The target is large ribosomal subunit protein mL44 from termites (Termitoidae), possibly just one domain of it.

Target sequence: MKQKEVGIEDPELSLEDNQELARRGETLMSEYLKYHLRVALPRFPEEGICAVHDYLMSTETLAHVSRHLGTSDIILSSDFPVEEVTLATTLKAVVGALAESSGENRAREFVRDFVLTQLAGRDVNEFWEVEDPMVTLTDILKRDGRGEPEPRLINECGCNTILASYQVAVYSDKQFIGIGYGESVSTAVEMAAHDALKRLFHTTENMKPIPFTLDVGAMSDVEFRQNLSVNEWTSAKVQNVVHC

Starting binder sequence: MDELIRRLERLADSDDDDDRAEFRRLAREFLRYYFGDDDDDDDDDANTRARRFLLRGFENNPDSFREFLRLIRRRR

Modelled complex:
């Protein structure tokens, strides 16, 4: 019983000379995803934007999306990483084909609907955090003209056991800015510094969700620029960017 | 589009023959949003092949397609 007698020669779009389409698709996807993320997360440092972008554009993520679109039913399976590269390249070529025929805005809508949506329910802090949060926090507060971070032990329990738990709050000029927990005081301080940075970047759980309904047409009318790097980040500069 | 997505999600779980036929029809309509009408059915252009490629994938894998529809609906 032959049910696939017809589709062999046409469904192999991704395996042959589709490299030009895949390159065009990749450029459009990368450019659009960064734009969307910067607009959606204007206080998140550019390093974090790039980390989320790199996750979405990774071979693993794109192969996952491609597989769920059913491309694996048409491409003969390989048991090696080459299969994921083929699946990812196929998806990029589909986006490139869409951009050539239906226009870039339709292609961006496709990327929004099928690729960007892989962030649904995900915490962007899973993809990027600063390496030394207390140093970074100190530098940012100094640039903002605020006092150095002052960690204070708020609670402790189970000392001298493997169940030890410490709670540290961090203050600047006697104002609360973050809180953290850990198995040691030093870990709790580090977590409190991370929490303070998330509050500054508006990337805690209670912050504005990523707006997937962003009008893709607006991309051509907006002055396109990167978010602030961590090393130049200040509340004043970010406030100016966020203002309408 | 929102109503189209709702109907596709509902039909994806049905094993009724009429519902399966309606699912395939609506999946074709869904793809027309992105790829446009197929006014030139005989060409080998990349858009036509890409659209047919995705449609066959959705028809053969309605559970995977329903998962994408769920994600698209959550973006609102």
């Amino acid at each position: 019983m032959k049910q696939k007698e017809v589709g062999i020669e046409d469904p192999e779009l991704s395996l042959e000379d589709n490299q030009e389409l895949a390159r065009r698709g990749e450029t459009l996807m990368s450019e659009y995803l960064k734009y969307h993320l910067r607009v959606a997360l204007p206080r998140f440092p550019e390093e974090g934007i790039c980390a989320v972008h790199d996750y979405l554009m990774s071979t693993e993520t794109l192969a996952h999306v491609s597989r769920h679109l059913g491309t694996s039913d048409i491409i003969l399976s390989s048991d090696f990483p080459v299969e994921e590269v083929t699946l990812a390249t196929t998806l990029k070529a589909v986006v490139g084909a869409l951009a050539e025929s239906s226009g870039e805005n339709r292609a961006r809508e496709f990327v929004r609907d099928f690729v960007l949506t892989q962030l649904a329910g995900r915490d962007v802090n899973e993809f990027w955090e600063v390496e030394d949060p207390m140093v970074t926090l100190t530098d940012i507060l100094k640039r903002d003209g605020r006092g150095e971070p002052e960690p204070r032990l708020i609670n402790e329990c189970g000392c001298n056991t493997i169940l030890a738990s410490y709670q540290v709050a961090v203050y600047s000029d006697k104002q609360f800015i973050g809180i953290g927990y850990g198995e040691s005081v030093s870990t709790a301080v580090e977590m409190a510094a991370h929490d303070a940075l998330k509050r500054l970047f508006h990337t805690t759980e209670n912050m504005k969700p990523i707006p997937f309904t962003l009008d893709v047409g607006a991309m051509s009318d907006v002055e396109f620029r990167q978010n602030l790097s961590v090393n130049e980040w200040t509340s004043a500069k970010v406030q100016n960017v966020v203002h309408c | 589009m929102d109503e189209l997505i709702r109907r596709l999600e509902r039909l994806a779980d049905s094993d009724d023959d009429d519902d399966r036929a309606e699912f395939r029809r609506l999946a074709r309509e869904f793809l027309r949003y992105y790829f446009g009408d197929d006014d030139d059915d005989d060409d080998d252009d990349a858009n036509t092949r890409a659209r047919r490629f995705l449609l066959r994938g959705f028809e053969n894998n309605p559970d995977s397609f329903r998962e994408f529809l769920r994600l698209i609906r959550r973006r609102r």

Every structure and outcome here is computed from a prediction of the interface, and none is measured.

## Variant 1: Leu71→Ile

The binder's Leu71, in helix 4, rests against target Thr117. With Leu71→Ile, predicted recognition of the target is much poorer, so the starting sequence remains the working design. The variant has no reliable modelled placement. Isoleucine branches closer to the backbone than leucine, which may fit this helical site less well.

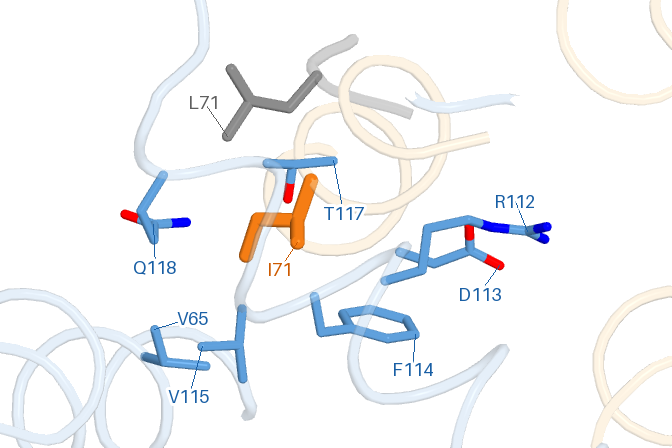
Leu71→Ile overlaid on the earlier pose near target Phe114, Thr117 and Gln118, with the old side chain gray, the new one orange and target residues blue. Throughout, dashed lines are the polar contacts of just the one model drawn; the description keeps to bonds found in a majority of the models.

## Variant 2: Phe35→Tyr and Arg56→Lys

Binder Phe35, in helix 2, touches target Leu98, while Arg56 in helix 3 has no consistent partner. With Phe35→Tyr and Arg56→Lys, the modelled complex seems far more loosely bound, and both are dropped. No dependable pose emerges. A hydroxyl may be unwelcome beside the nonpolar Leu98, but the two effects cannot be separated.

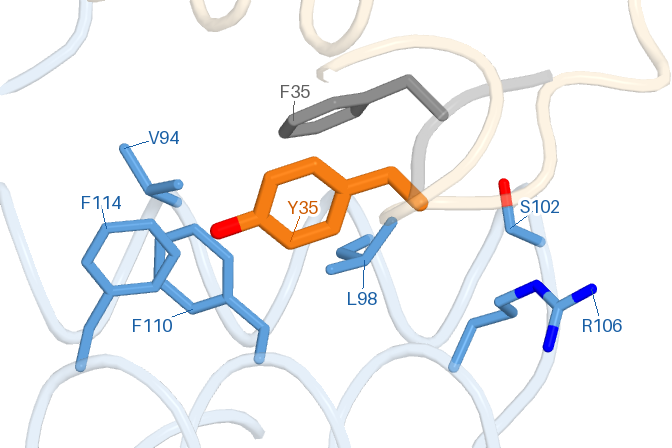
Phe35→Tyr overlaid on the earlier pose, with target Val94, Leu98 and Phe110.

## Variant 3: Ser64→Gly and Arg75→Ala

In binder helix 4, Ser64 touches target His68. Binder Arg75 forms a salt bridge with target Asp113 and contacts Phe212, but also lies against the positively charged Arg112. All told, the Ser64→Gly, Arg75→Ala variant is predicted to bind more strongly, and it becomes the working design.

Gly64 only grazes target His68, and Ala75 keeps the Phe212 contact. Relief from charge repulsion may outweigh the lost salt bridge, though the glycine could also contribute.

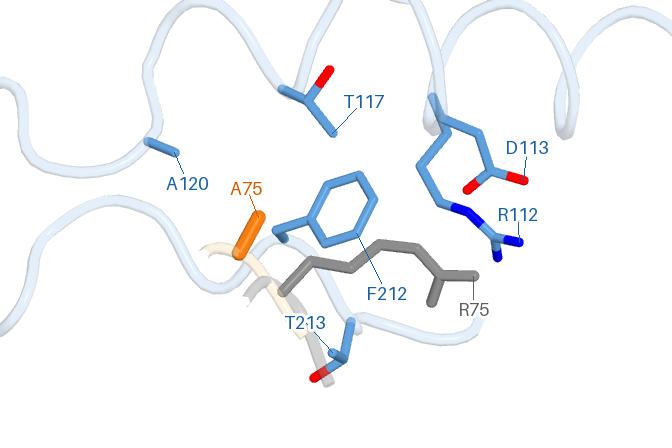
Arg75→Ala, with target Arg112, Asp113 and Phe212.

## Variant 4: Leu54→Phe and Ala75→Arg

Binder Leu54, in helix 3, sits among target Leu69, Val94 and Phe110, and Ala75 touches target Phe212. Relative to the working design, Leu54→Phe with Ala75→Arg makes a far poorer predicted binder, and neither is kept. The model cannot place it with confidence. The ring may crowd the hydrophobic patch, and the arginine may restore the repulsion from target Arg112.

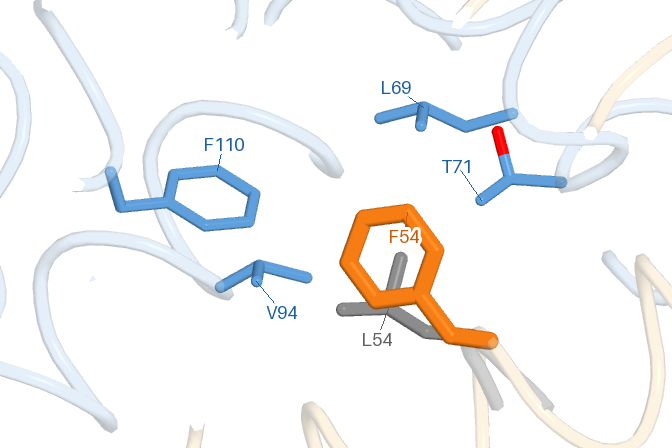
Leu54→Phe overlaid on the earlier pose, with target Leu69, Val94 and Phe110.

## Variant 5: Phe68→Asn

Binder Phe68, in helix 4, contacts target Val65, His68, Asp113 and Phe114. With Phe68→Asn, the computed affinity rises, and the substitution is carried forward.

Asn68 still touches target Phe114 and hydrogen bonds to the backbone of target His68, while binder Arg49 loses its contact with target Glu12. The site may prefer something smaller than a phenyl ring, and the hydrogen bond could help offset placing an amide there.

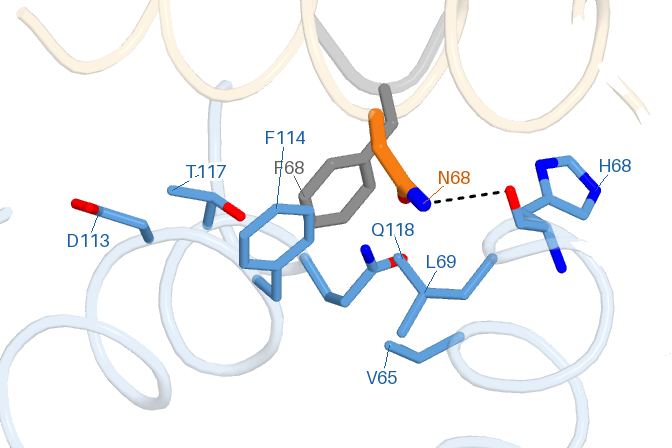
Phe68→Asn, with target Val65, His68 and Phe114.

## Variant 6: Phe65→Val

Binder Phe65, also in helix 4, makes a backbone-to-backbone hydrogen bond with target His68. Grafting Phe65→Val onto the working design improves its predicted grip, so the valine stays.

Val65 preserves that bond and adds contact with target Leu69. Elsewhere, binder Tyr33 gains a hydrogen bond to target Arg106. The compact side chain probably nestles against Leu69 more easily than the ring could.

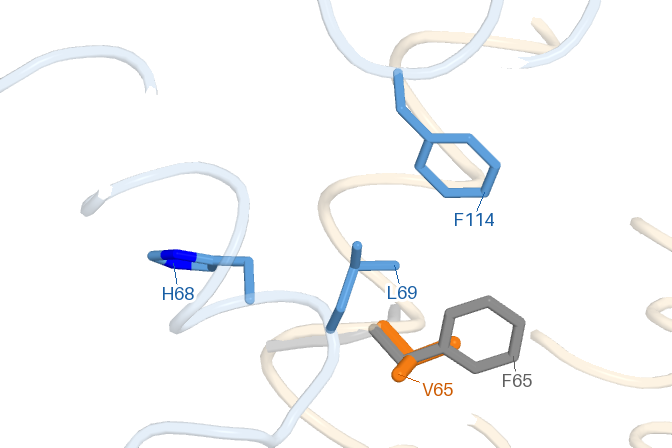
Phe65→Val, with target His68, Leu69 and Phe114.

## Variant 7: Arg49→Lys and Leu54→Tyr

In binder helix 3, Arg49 forms a salt bridge with target Asp17, and Leu54 contacts target Leu69, Val94 and Phe110. In the Arg49→Lys, Leu54→Tyr variant, modelled recognition is much poorer, and the pair is discarded.

Lys49 loses the salt bridge and merely brushes target Leu13. Tyr54 keeps Leu69 and Val94 but misses Phe110. Binder Tyr34 also loses target Leu98, Ser102 and Glu109, despite a few gains elsewhere. The larger ring may disturb the neighbouring helix, although the lysine could share the blame.

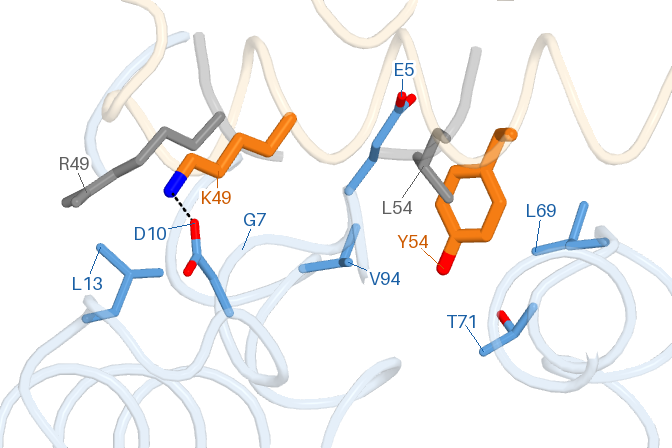
Leu54→Tyr and Arg49→Lys, with target Leu13, Leu69 and Val94.

## Variant 8: Arg76→Lys

Arg76, the binder's last residue, lies near the similarly charged target Arg112. With Arg76→Lys, the predicted complex seems about as tightly bound, and the working design keeps arginine. Lys76 touches target Phe212, but exchanging one positive charge for another at a probably mobile chain end appears to matter little.

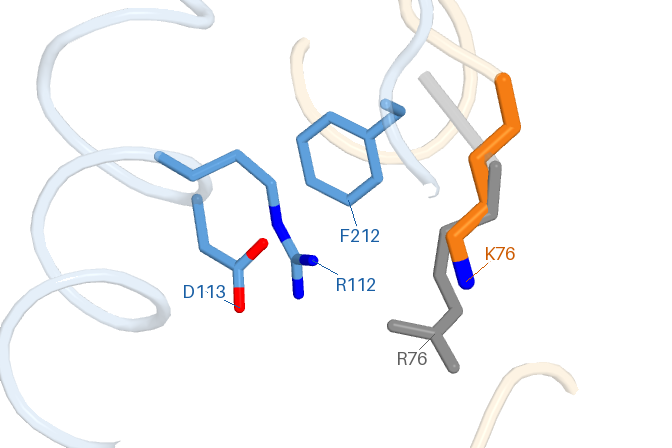
Arg76→Lys, with target Arg112, Asp113 and Phe212.

## Variant 9: Ala46→Met and Leu71→Ile

Binder Ala46, in helix 3, only just reaches target Leu21 and Ala97, and Leu71 now lightly touches target Thr117, Gln118 and Ala120. All told, the Ala46→Met, Leu71→Ile variant is expected to bind more weakly, and it is set aside.

Met46 contacts target Leu21 and Ile71 contacts Thr117, while binder Ala50 loses target Val94. The isoleucine is the likelier culprit, since it was harmful alone, so this says little about methionine.

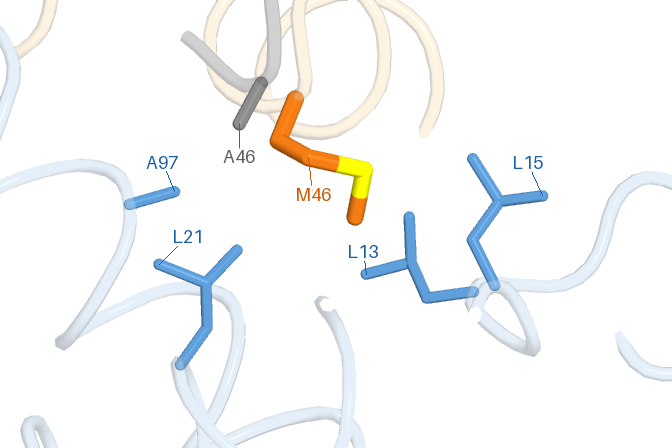
Ala46→Met, with target Leu13, Leu21 and Ala97.

## Variant 10: Ile72→Arg

Binder Ile72, in helix 4, lies against target Asp113 and Phe114. Ile72→Arg turns the working design into a far poorer predicted binder and is not adopted.

Arg72 forms a salt bridge with Asp113 but gives up Phe114, and binder Asn68 loses its hydrogen bond to target His68. An exposed ion pair competes with water, so it probably cannot replace hydrophobic contact with the ring.

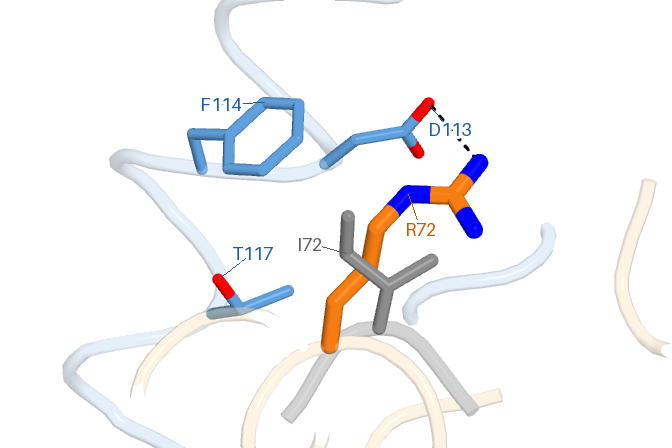
Ile72→Arg, with target Asp113, Phe114 and Thr117.

## Variant 11: Leu54→Ala and Gly64→Tyr

Binder Leu54 spans target Leu69, Val94 and Phe110, while Gly64 skims target His68. With Leu54→Ala and Gly64→Tyr, the computed affinity falls sharply, and neither is retained.

Ala54 reaches only Val94, and Tyr64 meets target His68 and Phe114. The binder shifts, bringing its Phe35 onto target Val94 and Phe110 but breaking the hydrogen bonds from its Asn61 and Val65 to the backbone of target Arg67 and His68. A cavity at position 54, excess bulk at 64, or both could be responsible.

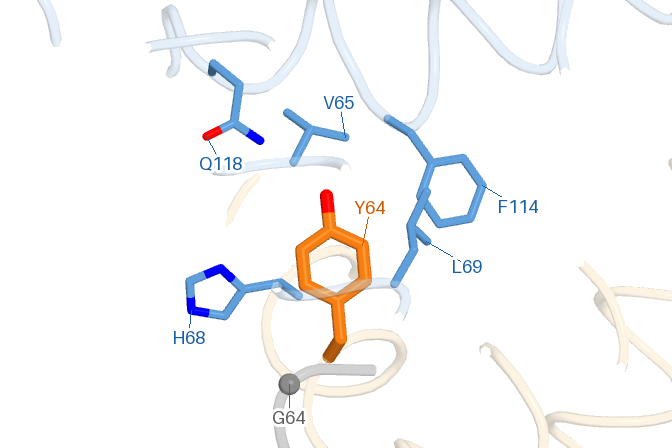
Gly64→Tyr, with target His68, Leu69 and Phe114.

## Variant 12: Gly57→Ala

Gly57, in binder helix 3, makes glancing contact with target Leu69, Gly70 and Thr71. Adding Gly57→Ala greatly loosens the modelled grip, so the glycine stays.

Ala57 presses against target Gly70 and Thr71. Meanwhile binder Tyr33 loses its hydrogen bond to target Arg106, and binder Ala50 loses target Val94. The chains apparently approach so closely here that even a methyl group acts as a wedge.

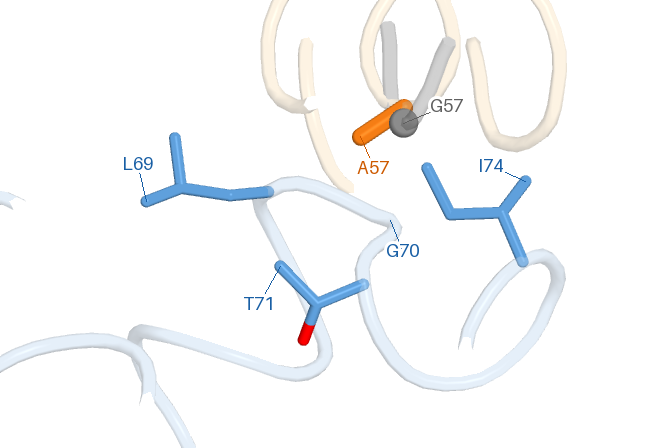
Gly57→Ala, with target Leu69, Gly70 and Thr71.

## Variant 13: Asn60→Arg and Ile72→Arg

Binder Asn60, in helix 3, brushes target Gly70, Asp73 and Ile74, and Ile72 contacts target Asp113 and Phe114. In the Asn60→Arg, Ile72→Arg variant, predicted recognition is far poorer, leaving the working design unchanged.

Arg60 finds no lasting partner, and Arg72 again trades Phe114 for a salt bridge to Asp113. The pose moves, costing binder Val65 its contact with target Leu69 and binder Asn68 its hydrogen bond. Given its effect alone, Arg72 may be explanation enough.

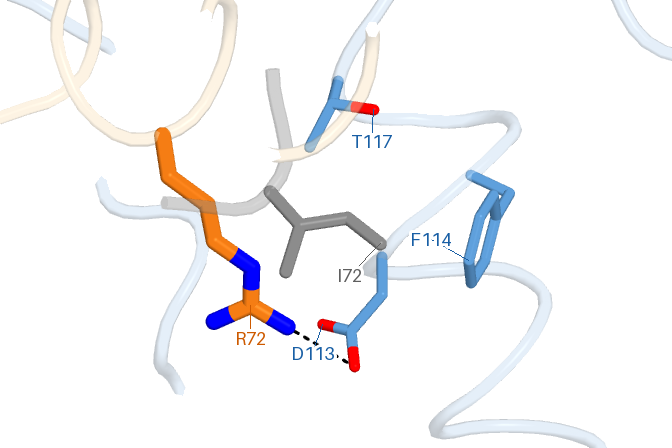
Ile72→Arg, with target Asp113, Phe114 and Thr117.

## Variant 14: Tyr34→Ala and Arg49→Ser

Binder Tyr34, in helix 2, contacts target Leu98, Glu109, Phe110 and Phe114, and hydrogen bonds to Asp113 and, through a backbone group, Ser102. Binder Arg49 pairs with target Asp17. With Tyr34→Ala and Arg49→Ser, the computed complex seems much more loosely bound, and both are dropped.

No trustworthy pose remains. Losing such a well-connected tyrosine is the likelier cause, though the salt bridge is removed too.

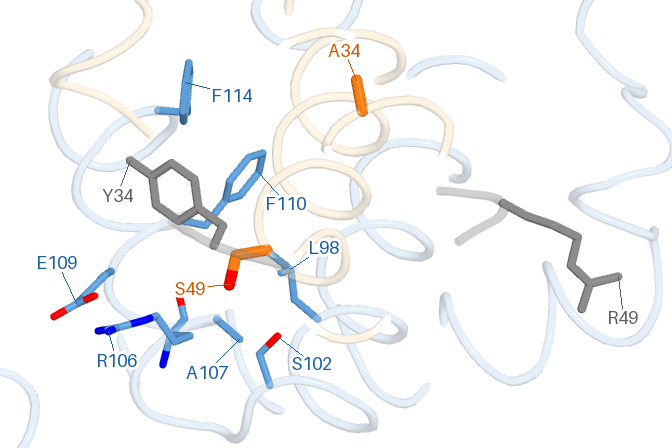
Tyr34→Ala and Arg49→Ser overlaid on the earlier pose, with target Leu98, Ser102, Phe110 and Phe114.

## Variant 15: Arg52→Phe

Binder Arg52, in helix 3, makes faint contact with target Glu12. The Arg52→Phe variant is predicted to bind more weakly and is not kept. Phe52 only grazes target Ile8, and binder Leu54 loses target Val94. The ring seems to find little to bury itself against, while any attraction to Glu12 is gone.

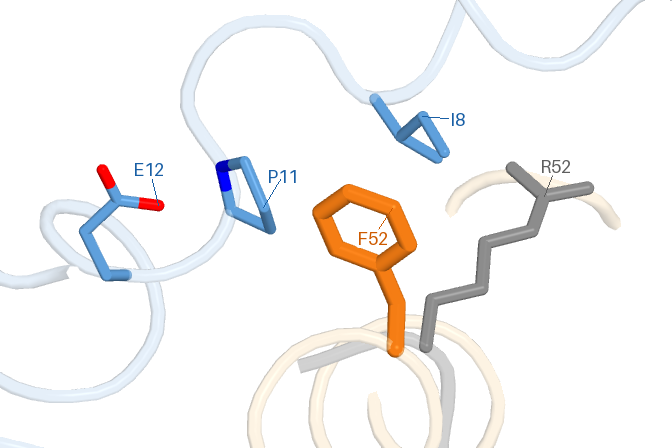
Arg52→Phe, with target Ile8, Pro11 and Glu12.

## Variant 16: Ala46→Leu

Binder Ala46 sits just within reach of target Leu21 and Ala97. Relative to the working design, Ala46→Leu gives a better predicted binder, and it is carried forward.

Leu46 contacts target Leu21, Ala97 and Glu100, probably filling space that alanine left empty. Other contacts rearrange: binder Phe53 gains target Val94 as Ala50 loses it, binder Leu71 gains target Gln118, and binder Leu54 and Tyr33 draw back from target Leu69 and Arg106, respectively.

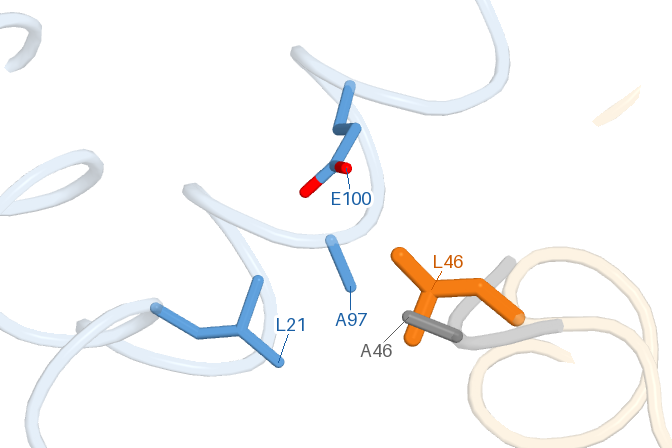
Ala46→Leu, with target Leu21, Ala97 and Glu100.

## Variant 17: Ile72→Arg

With Leu46 in place, binder Ile72 still touches target Asp113 and Phe114. With Ile72→Arg, the predicted affinity falls steeply, and isoleucine is retained.

Arg72 keeps only a salt bridge to Asp113, and binder Leu46 loses target Ala97. New contacts from binder Tyr33 to target Arg106 and binder Glu67 to target His68 do not compensate. The loss of Phe114 is shared by every Arg72 variant and is the probable cause.

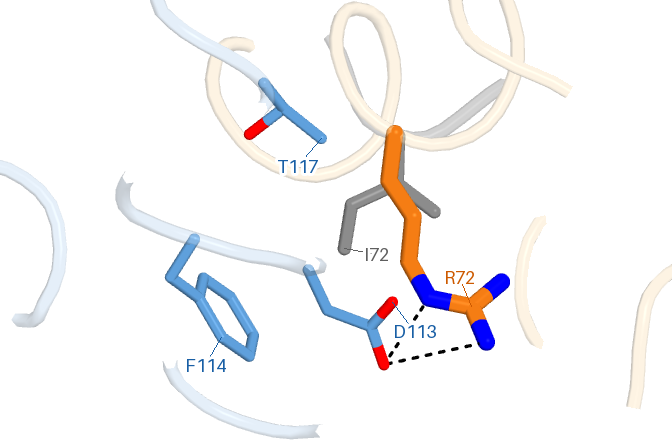
Ile72→Arg, with target Asp113, Phe114 and Thr117.

## Variant 18: Asp63→Pro and Asn68→Leu

In binder helix 4, Asp63 has no regular target contact, and Asn68 now touches only target Phe114. Grafting Asp63→Pro and Asn68→Leu onto the working design improves its modelled grip, and both are kept.

Leu68 contacts target His68, Leu69 and Phe114, plausibly because it is nonpolar yet smaller than the original phenylalanine. Pro63 stays clear of the target but may stiffen the start of the helix, so neither substitution can take sole credit.

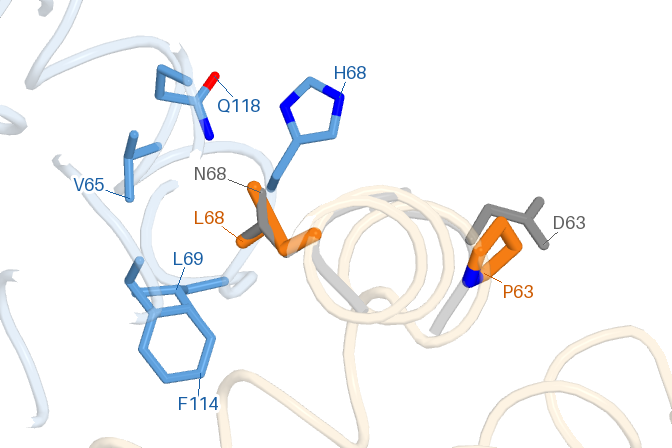
Asn68→Leu and Asp63→Pro, with target His68, Leu69 and Phe114.

## The final design and what the target wants

Variant 18 is the best design overall, with a confidently modelled interface and far stronger predicted binding than the start. It carries Ala46→Leu, Asp63→Pro, Ser64→Gly, Phe65→Val, Phe68→Leu and Arg75→Ala.

Final binder sequence: MDELIRRLERLADSDDDDDRAEFRRLAREFLRYYFGDDDDDDDDDLNTRARRFLLRGFENNPPGVRELLRLIRRAR

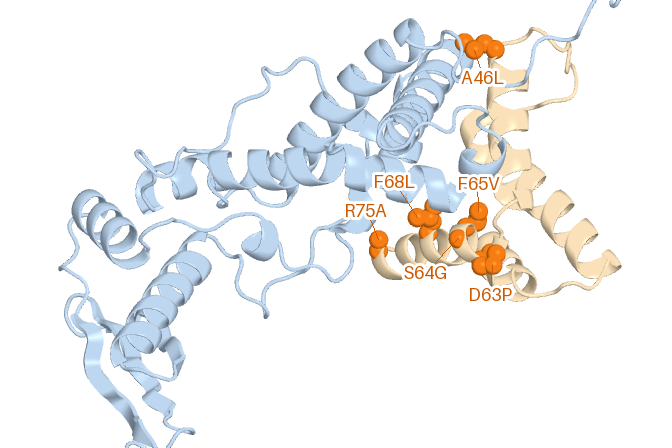
The final complex, with the target pale blue, the binder pale orange and side chains that differ from the start as orange spheres.

The predictions favor closely fitted hydrophobic side chains over the target's Leu69, Val94, Leu98, Phe110 and Phe114. Binder helix 2 supplies the aromatics Phe30, Tyr34 and Phe35, with hydrogen bonds from Tyr33 and Tyr34 at the polar rim. Helix 3 contributes Phe53, Leu54 and Phe58, plus Leu46 reaching toward target Leu21. Helix 4 does best with the aliphatic Val65, Leu68, Leu71 and Ile72.

They also favor leaving room where the chains come close, with glycine at binder position 57 and probably a small residue at 64. This may protect the backbone hydrogen bonds to target Arg67, His68 and Leu69.

The clearest things to avoid in the binder are arginine at 72, isoleucine at 71, alanine at 57 and, less severely, phenylalanine at 52. Resizing Leu54, removing Tyr34, replacing Arg49, adding a hydroxyl to Phe35 and putting a positive charge at 75 also look unfavorable, though that evidence comes only from paired substitutions.